Mutations in a nanobody designed against a Roseovarius DUF2188 domain-containing protein

A lone tyrosine stands out among the arginines, histidines and small residues of the site considered here, a surface of strands and loops on a DUF2188 domain-containing protein from Roseovarius. All structures and binding outcomes below are computed predictions rather than measurements.

The target sequence, which may be one domain of the protein, is: MSQKSVHVVPRGGKWAVRSSGAAKASKIVNTQDEAREIAREQAKRSGVELYVHGRNGRIRERNSYGKDPYPPKG

The starting binder, a nanobody (VHH), is: DVQLVESGGGVVQPGGSLRLSCVASGYDFDFMPSGWYRQAPGKEREKVAHIDIAENTDYADSAKGRFTISRDESKNTVYLQMNSLRPEDTAAYYCRADSEITGKPYWGQGTLVTVSS

The predicted pose of the binder on its target:
């Protein structure tokens, strides 16, 4: 089962917003905070997981807007 | 399920070049540290090259200066460009990816490289 997600990843001295499993949206911004806000909006719109990575590539934040094993919204 | 499929192996003369490809399905290399390993007959599997999510690369001493790992996000593919091949590079080459999200490593089936002399 493929995992759908939006990630904030380091890219040189900047940050990229990347979507999993589909044609890649590539938005590069100067700060992690800017990337996080863009990624959060995309994740909310798509109902998927948001992962924010640190400079070393390790996941620092994980937020779910996606598949909830509980009842779906009406 | 993450699946990794290698290709690009073959027979080449010493001094030649090959480019190996590893295509992932089920998840993206952009979010998985990944790399290439090799195993010659009768030997233990050994790391050849690694690339992390931030695109930092690392190489075994035997590969430095001759091999280059890279990632193409548009094709969900990791490459190993192998130049100046030597008979001792003869091995099965395996792609590996690690996912913090699933908590386990993934391996390809391998592609055979033979450097004949």

Residues are numbered sequentially along each chain, not by an antibody scheme, and CDR1 to CDR3 are the binder's variable loops. Each mutant is made from and compared with the template, meaning the best design so far. The first template is the starting nanobody, which cannot be placed on the target with confidence.

Mutant 1. Ile101Val, in CDR3, is predicted to render the binder less sticky toward the target. Valine keeps the branched, nonpolar character of isoleucine but is one carbon smaller. Neither design has a reliable pose, so the decline cannot be traced to a contact. Ile101 is retained.

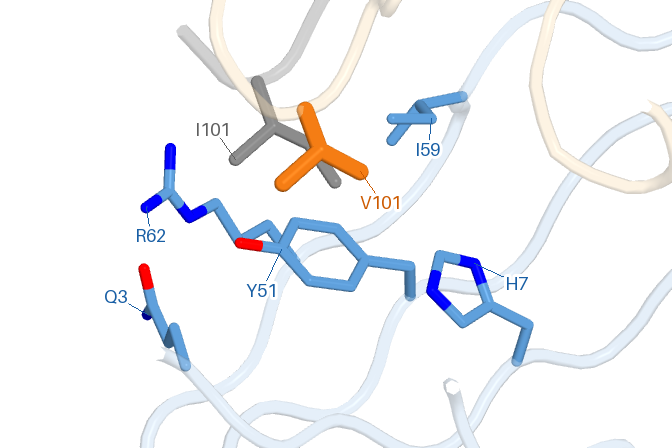
Ile101Val, with the old side chain in gray, the new one in orange, and target Gln3, His7, Tyr51, Ile59 and Arg62 in blue. These views use one predicted model apiece and draw its polar contacts as dashes; the text counts only contacts that most of the models share.

Mutant 2. The modelled interface for Asp30Tyr in CDR1 with Glu100Met in CDR3 is likely worse than that of the template. Two acidic side chains give way to neutral, more hydrophobic ones. Losing negative charge may be unfavorable against so basic a target, although the binder's position remains uncertain. Neither mutation is kept.

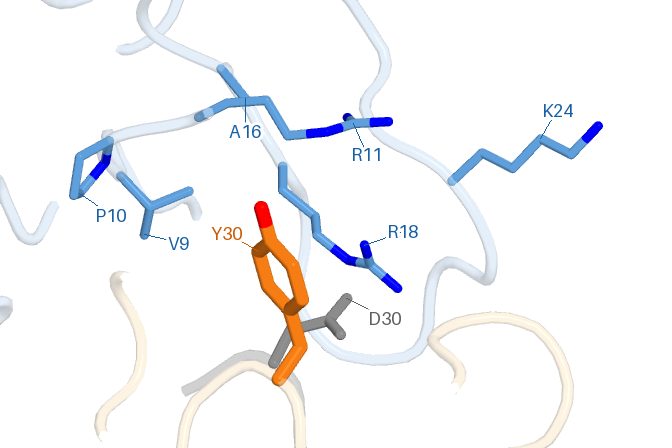
Asp30Tyr, with target Val9, Pro10, Arg11, Ala16, Arg18 and Lys24.

Mutant 3. The sequence containing Ile101Gly and Thr102Gln, both in CDR3, is expected to bind the target more loosely. Glycine removes a hydrophobic side chain and frees the backbone, while glutamine puts a longer polar group beside it. A floppier loop is one possible cause, but there are no dependable contacts to support this. The template is unchanged.

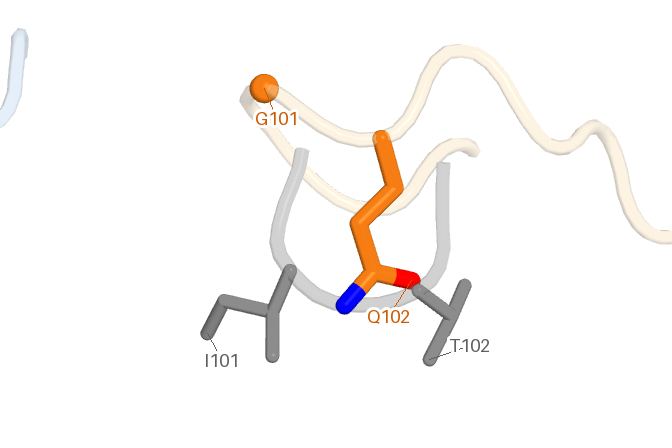
Ile101Gly and Thr102Gln, with the old binder laid onto the new pose and no target residue near enough to draw.

Mutant 4. The mutation Tyr27His is made in CDR1, and the computed outcome for binding is about the same. One aromatic ring replaces another, the new one smaller and more polar. The binder has no settled position with either, and the template keeps Tyr27.

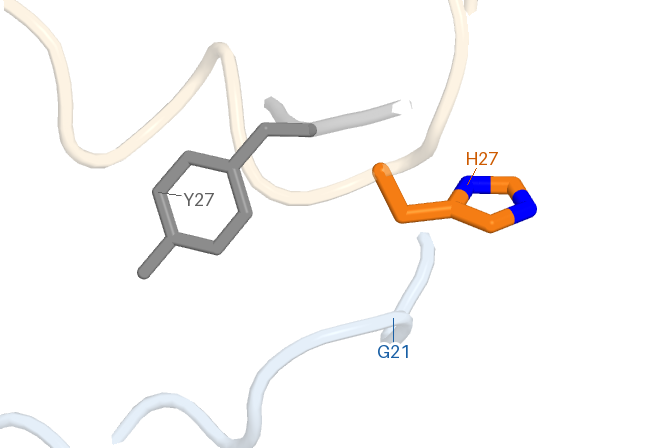
Tyr27His near target Gly21, with the old binder laid onto the new pose.

Mutant 5. With Glu55Gly in CDR2, the binder is predicted to hold the target more loosely. The mutation removes a negative charge and makes the backbone more flexible. Either could matter, and without a trustworthy pose the two cannot be distinguished. Glu55 stays.

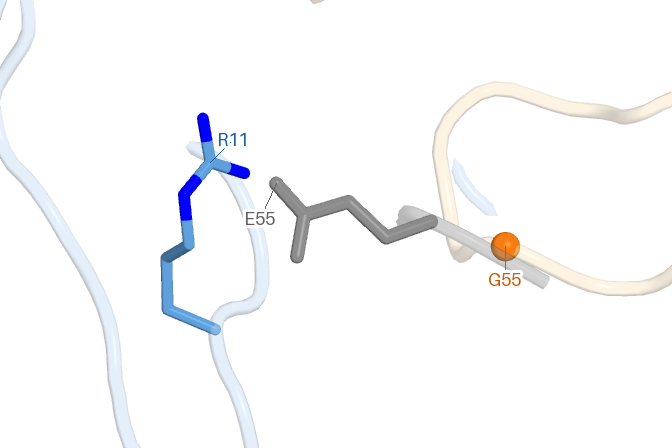
Glu55Gly, with target Arg11.

Mutant 6. Glu100Ser and Gly103Asp together render the modelled binder less sticky toward the target. Net charge is preserved, since CDR3 loses a carboxylate at one position and gains one at another. This suggests that the location of the charge, or the freedom of the glycine, matters beyond the total, though no contacts can be assigned. Both mutations are dropped.

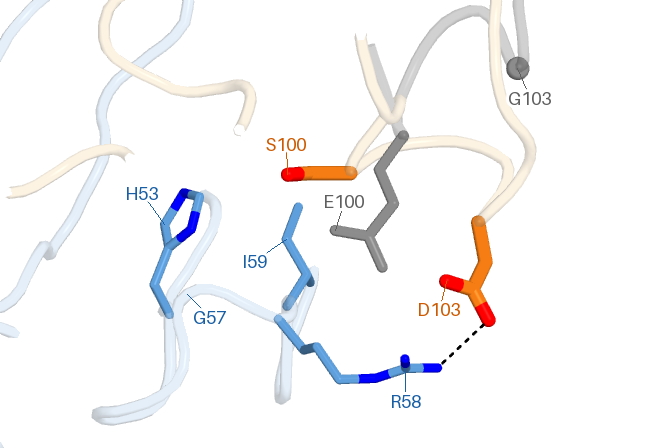
Glu100Ser and Gly103Asp, with target His53, Gly57, Arg58 and Ile59.

Mutant 7. For Ile53Leu in CDR2 with Glu100Tyr in CDR3, the predicted interface is likely poorer than the template's. The first mutation moves a branch point within a nonpolar side chain, and the second trades an acid for a bulky ring. The placement is again unresolved, and neither can be blamed alone. The template stands.

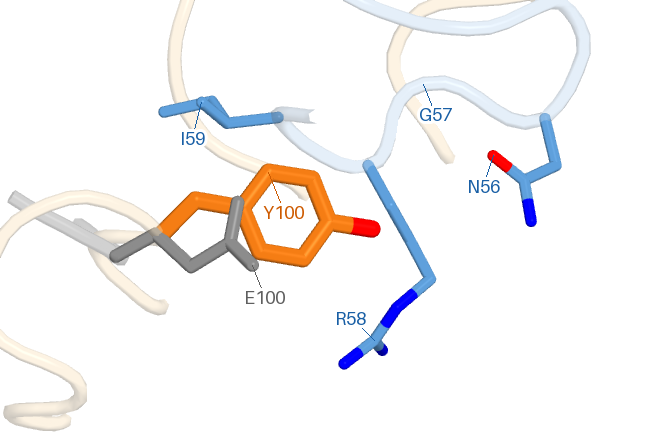
Glu100Tyr, with target Asn56, Gly57, Arg58 and Ile59.

Mutant 8. The sequence containing Phe31Gln, in CDR1, is predicted to bind more loosely. A flat hydrophobic ring becomes a flexible polar amide. Such rings often supply buried surface at an interface, which may explain the loss, but neither structure is certain enough to show it. Phe31 is retained.

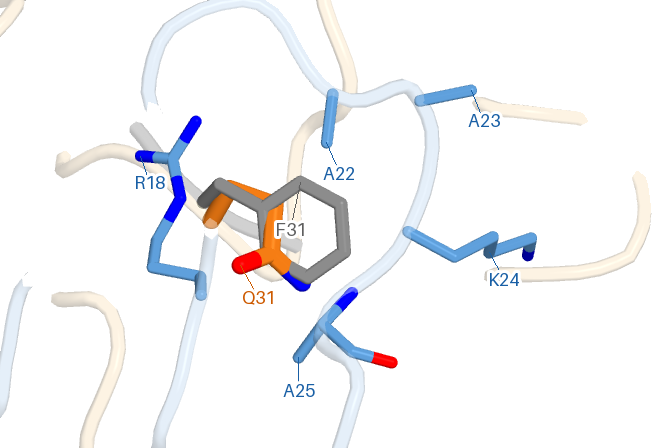
Phe31Gln, with the old binder laid onto the new pose and target Arg18, Ala22, Ala23, Lys24 and Ala25 drawn.

Mutant 9. Two mutations are made to the binder, Asn56Glu in CDR2 and Thr102Lys in CDR3, and the computed outcome is a decline in binding. Each replaces a small neutral side chain with a longer charged one. With the complex still poorly defined, contacts offer no explanation. Neither is carried forward.

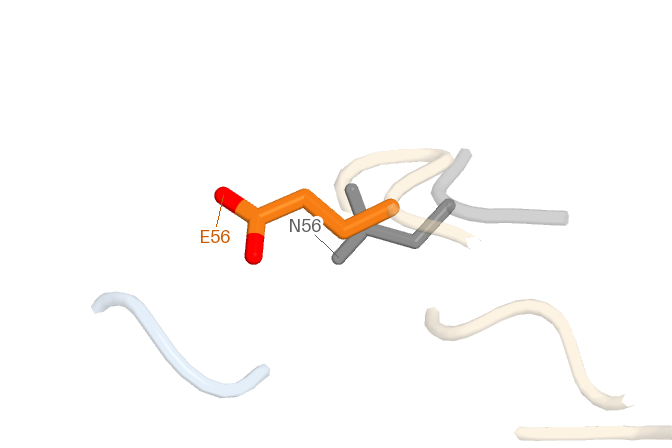
The binder's Asn56Glu, with no target residue close enough to be drawn.

Mutant 10. Once Asp28Glu in CDR1 and Glu100Leu in CDR3 are introduced, the binder is expected to bind more loosely. One acid is lengthened and another becomes nonpolar, and no reliable pose results. Every replacement of the binder's Glu100 so far accompanies a decline, which suggests that its carboxylate is useful, although each comes with a second mutation. The starting design remains the template.

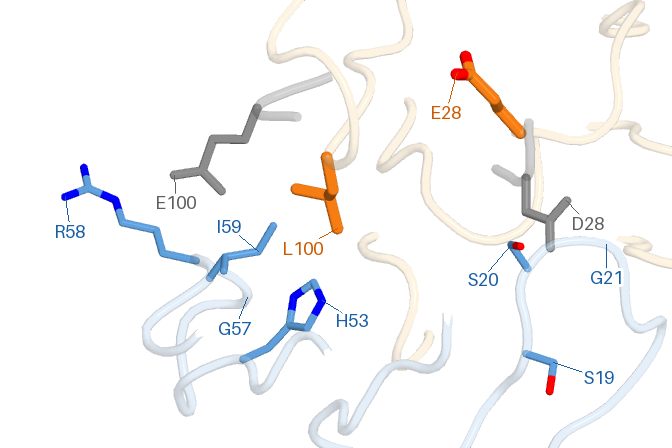
Glu100Leu and Asp28Glu, with target Ser19, Ser20, Gly21, His53, Gly57, Arg58 and Ile59.

Mutant 11. Asp30Glu in CDR1 and Thr57Ile in CDR2 are predicted to render the binder far stickier toward the target. The binder now takes a confident pose, in which its Glu30 forms salt bridges with target Arg11 and Arg18 and lies against Arg18. Its Ile57 makes no consistent target contact. Glutamate carries the same charge as aspartate one methylene farther out, and that reach plausibly lets it engage both arginines. An indirect contribution from Ile57 cannot be excluded, since neither mutation is tested alone. This mutant becomes the template.

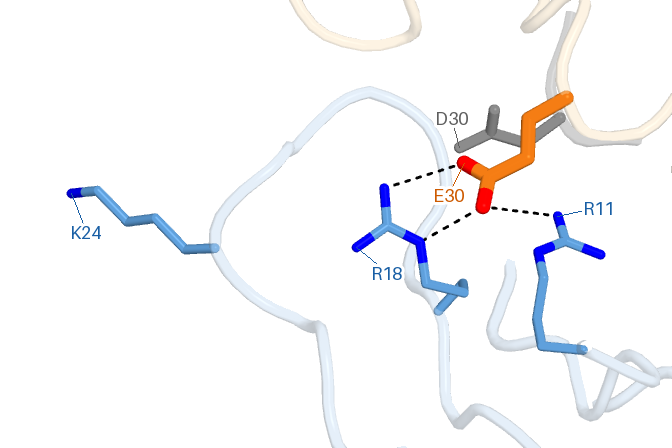
Asp30Glu, with target Arg11, Arg18 and Lys24.

Mutant 12. The modelled interface for Asp52Asn, in CDR2, is likely better than that of the template. The binder's Asp52 only grazes target Asn56, whereas Asn52 forms a hydrogen bond to that residue's backbone. An amide can donate a hydrogen bond as a carboxylate cannot, which may be why giving up a negative charge pays here despite the basic target. Elsewhere, the binder's Tyr27 loses a hydrogen bond to target Ser5. Asn52 is carried forward.

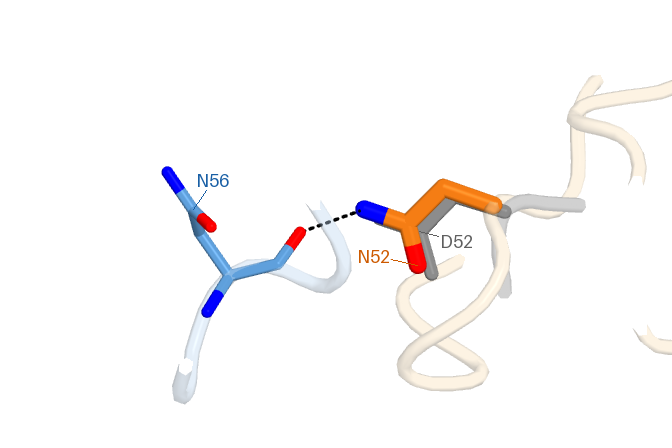
Asp52Asn, with target Asn56.

Mutant 13. The sequence containing Ile53Val and Asp58Glu, both in CDR2, is predicted to bind more tightly. Like the isoleucine before it, the binder's Val53 rests against target Val9, His53 and Gly57 and makes a backbone hydrogen bond to target Arg11. Binder position 58 has no lasting target contact with either acid. The differences appear in CDR1, where Tyr27 regains its hydrogen bond to target Ser5 and gains packing against target His7 and Ser20, while Glu30 stops packing against target Arg18. The binder may seat a little differently, but contacts at the mutated positions do not explain the gain. Both mutations enter the template.

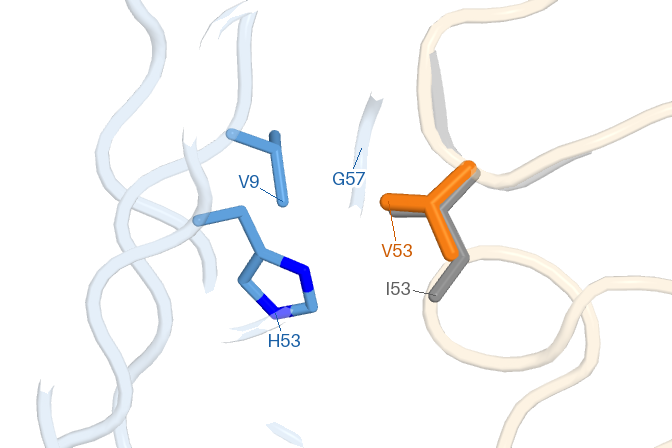
Ile53Val, with target Val9, His53 and Gly57.

Mutant 14. The binder receives Val53Ser in CDR2 and Glu100Arg in CDR3, and the computed outcome is a large decline in binding. In the template, Val53 covers target Val9, His53 and Gly57. The binder's Glu100 lies along target Arg58 and Ile59, forming a salt bridge with the former and a hydrogen bond to the backbone of the latter. The mutant can no longer be placed with confidence. Serine offers little nonpolar surface, and arginine would bring a positive charge up to target Arg58, so either or both could be responsible. The pair is discarded.

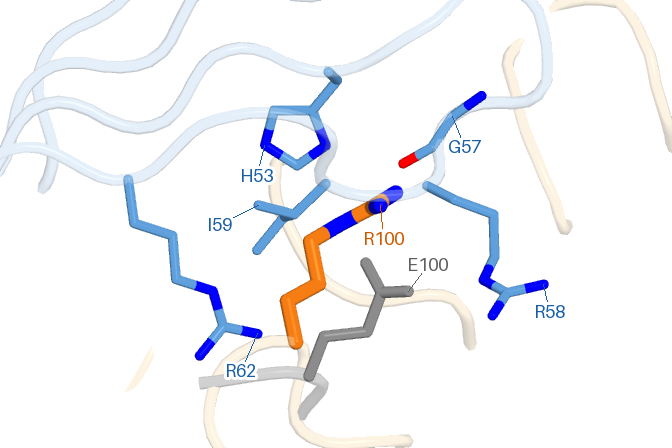
Glu100Arg laid onto the earlier design's pose, with target His53, Gly57, Arg58, Ile59 and Arg62.

Mutant 15. With Tyr27Glu in CDR1, the binder is expected to bind about as before. The template's Tyr27 hydrogen-bonds to target Ser5 and His7 and leans on target His7 and Ser20. Glu27 makes no persistent contact, and the neighboring binder residue Asp28 also loses its packing against Ser20. The contacts alone would suggest a decline, so these interactions may contribute little, or the added negative charge may offset their loss. The template keeps Tyr27.

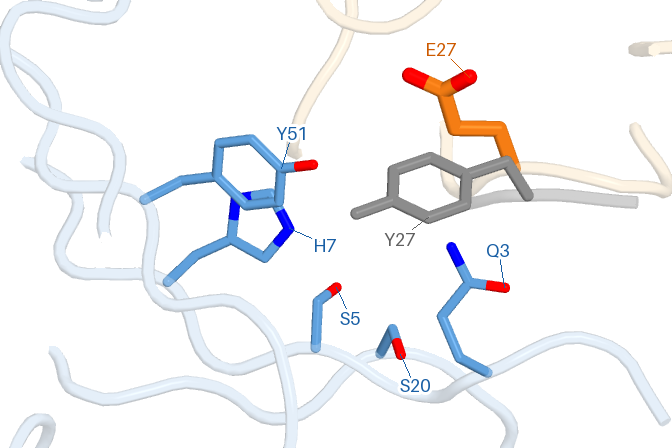
Tyr27Glu, with target Gln3, Ser5, His7, Ser20 and Tyr51.

Mutant 16. Glu55Gly, now made in CDR2 of the current template, renders the modelled binder less sticky toward the target. The binder's Glu55 lies against target Arg11 and forms a salt bridge with it, and glycine can do neither. In CDR1, Phe31 loses its packing against target Ser19, while Glu30 regains packing against target Arg18. The result agrees with mutant 5, and the missing ion pair now offers a plausible reason. Glu55 is retained.

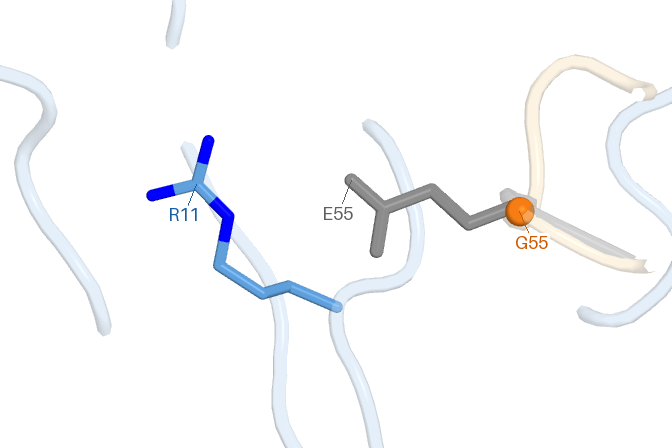
Glu55Gly, shown beside target Arg11.

Mutant 17. The predicted interface for Ala54Thr in CDR2 with Ile101Met in CDR3 is likely far worse than that of the template. The binder's Thr54 touches target Asn56, as alanine does. Its Met101 reaches target His7, Tyr51 and Ile59, whereas isoleucine meets only Tyr51. However, the hydrogen bond from binder Asn52 to the backbone of target Asn56 disappears. The branched threonine may crowd that loop, or the longer methionine may shift the binder, and the pair does not separate these possibilities. Wider contact evidently need not mean a better fit. Neither mutation is kept.

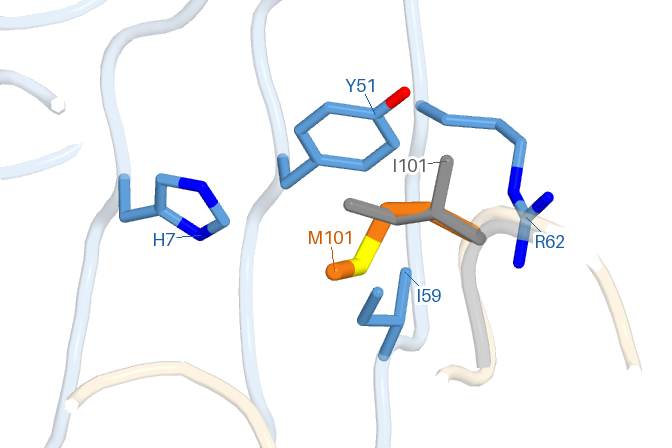
Ile101Met, with target His7, Tyr51, Ile59 and Arg62.

The best design overall is mutant 13, which carries Asp30Glu, Asp52Asn, Ile53Val, Thr57Ile and Asp58Glu. Its interface is modelled with confidence, and it is predicted to bind far better than the starting nanobody.

Its sequence is: DVQLVESGGGVVQPGGSLRLSCVASGYDFEFMPSGWYRQAPGKEREKVAHINVAENIEYADSAKGRFTISRDESKNTVYLQMNSLRPEDTAAYYCRADSEITGKPYWGQGTLVTVSS

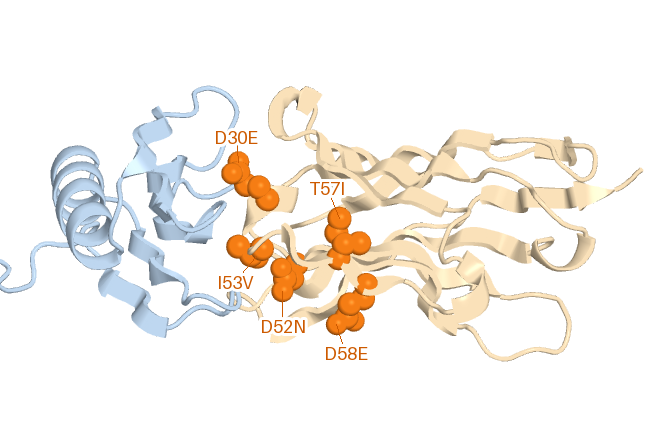
The final complex, with the target in pale blue, the binder in pale orange and the side chains that differ from the start as orange spheres.

Against this target, the predictions favor acidic side chains placed to meet particular basic residues. Binder Glu30 pairs with target Arg11, Arg18 and Lys24, binder Glu55 with Arg11, binder Asp28 with Lys24, and binder Glu100 with Arg58. Glu55 is supported by a single mutation, whereas the case for Glu30 and Glu100 rests on contacts and double mutants. Negative charge is not preferred everywhere, since binder position 52 does better with a neutral amide that bonds to the backbone of target Asn56. The binder's framework Arg71 remains close to the like charge of target Arg11, and its effect is untested.

Alongside these polar contacts, the favored design has an aromatic Phe31 against target His7, Val9, Arg18, Ser19 and Ser20, and compact nonpolar side chains elsewhere. Its Val53 sits against target Val9, His53 and Gly57, its Ala54 against target Asn56, and its Ile101 against target Tyr51. Binder position 27 appears tolerant despite its contacts. In the binder, the predictions disfavor removing the acid at 55, replacing the ring at 31 with an amide, and shortening Ile101. On the weaker evidence of double mutants, they also disfavor losing the acid at 30 or 100, combining a polar residue at 53 with a positive charge at 100, and introducing threonine at 54 together with methionine at 101.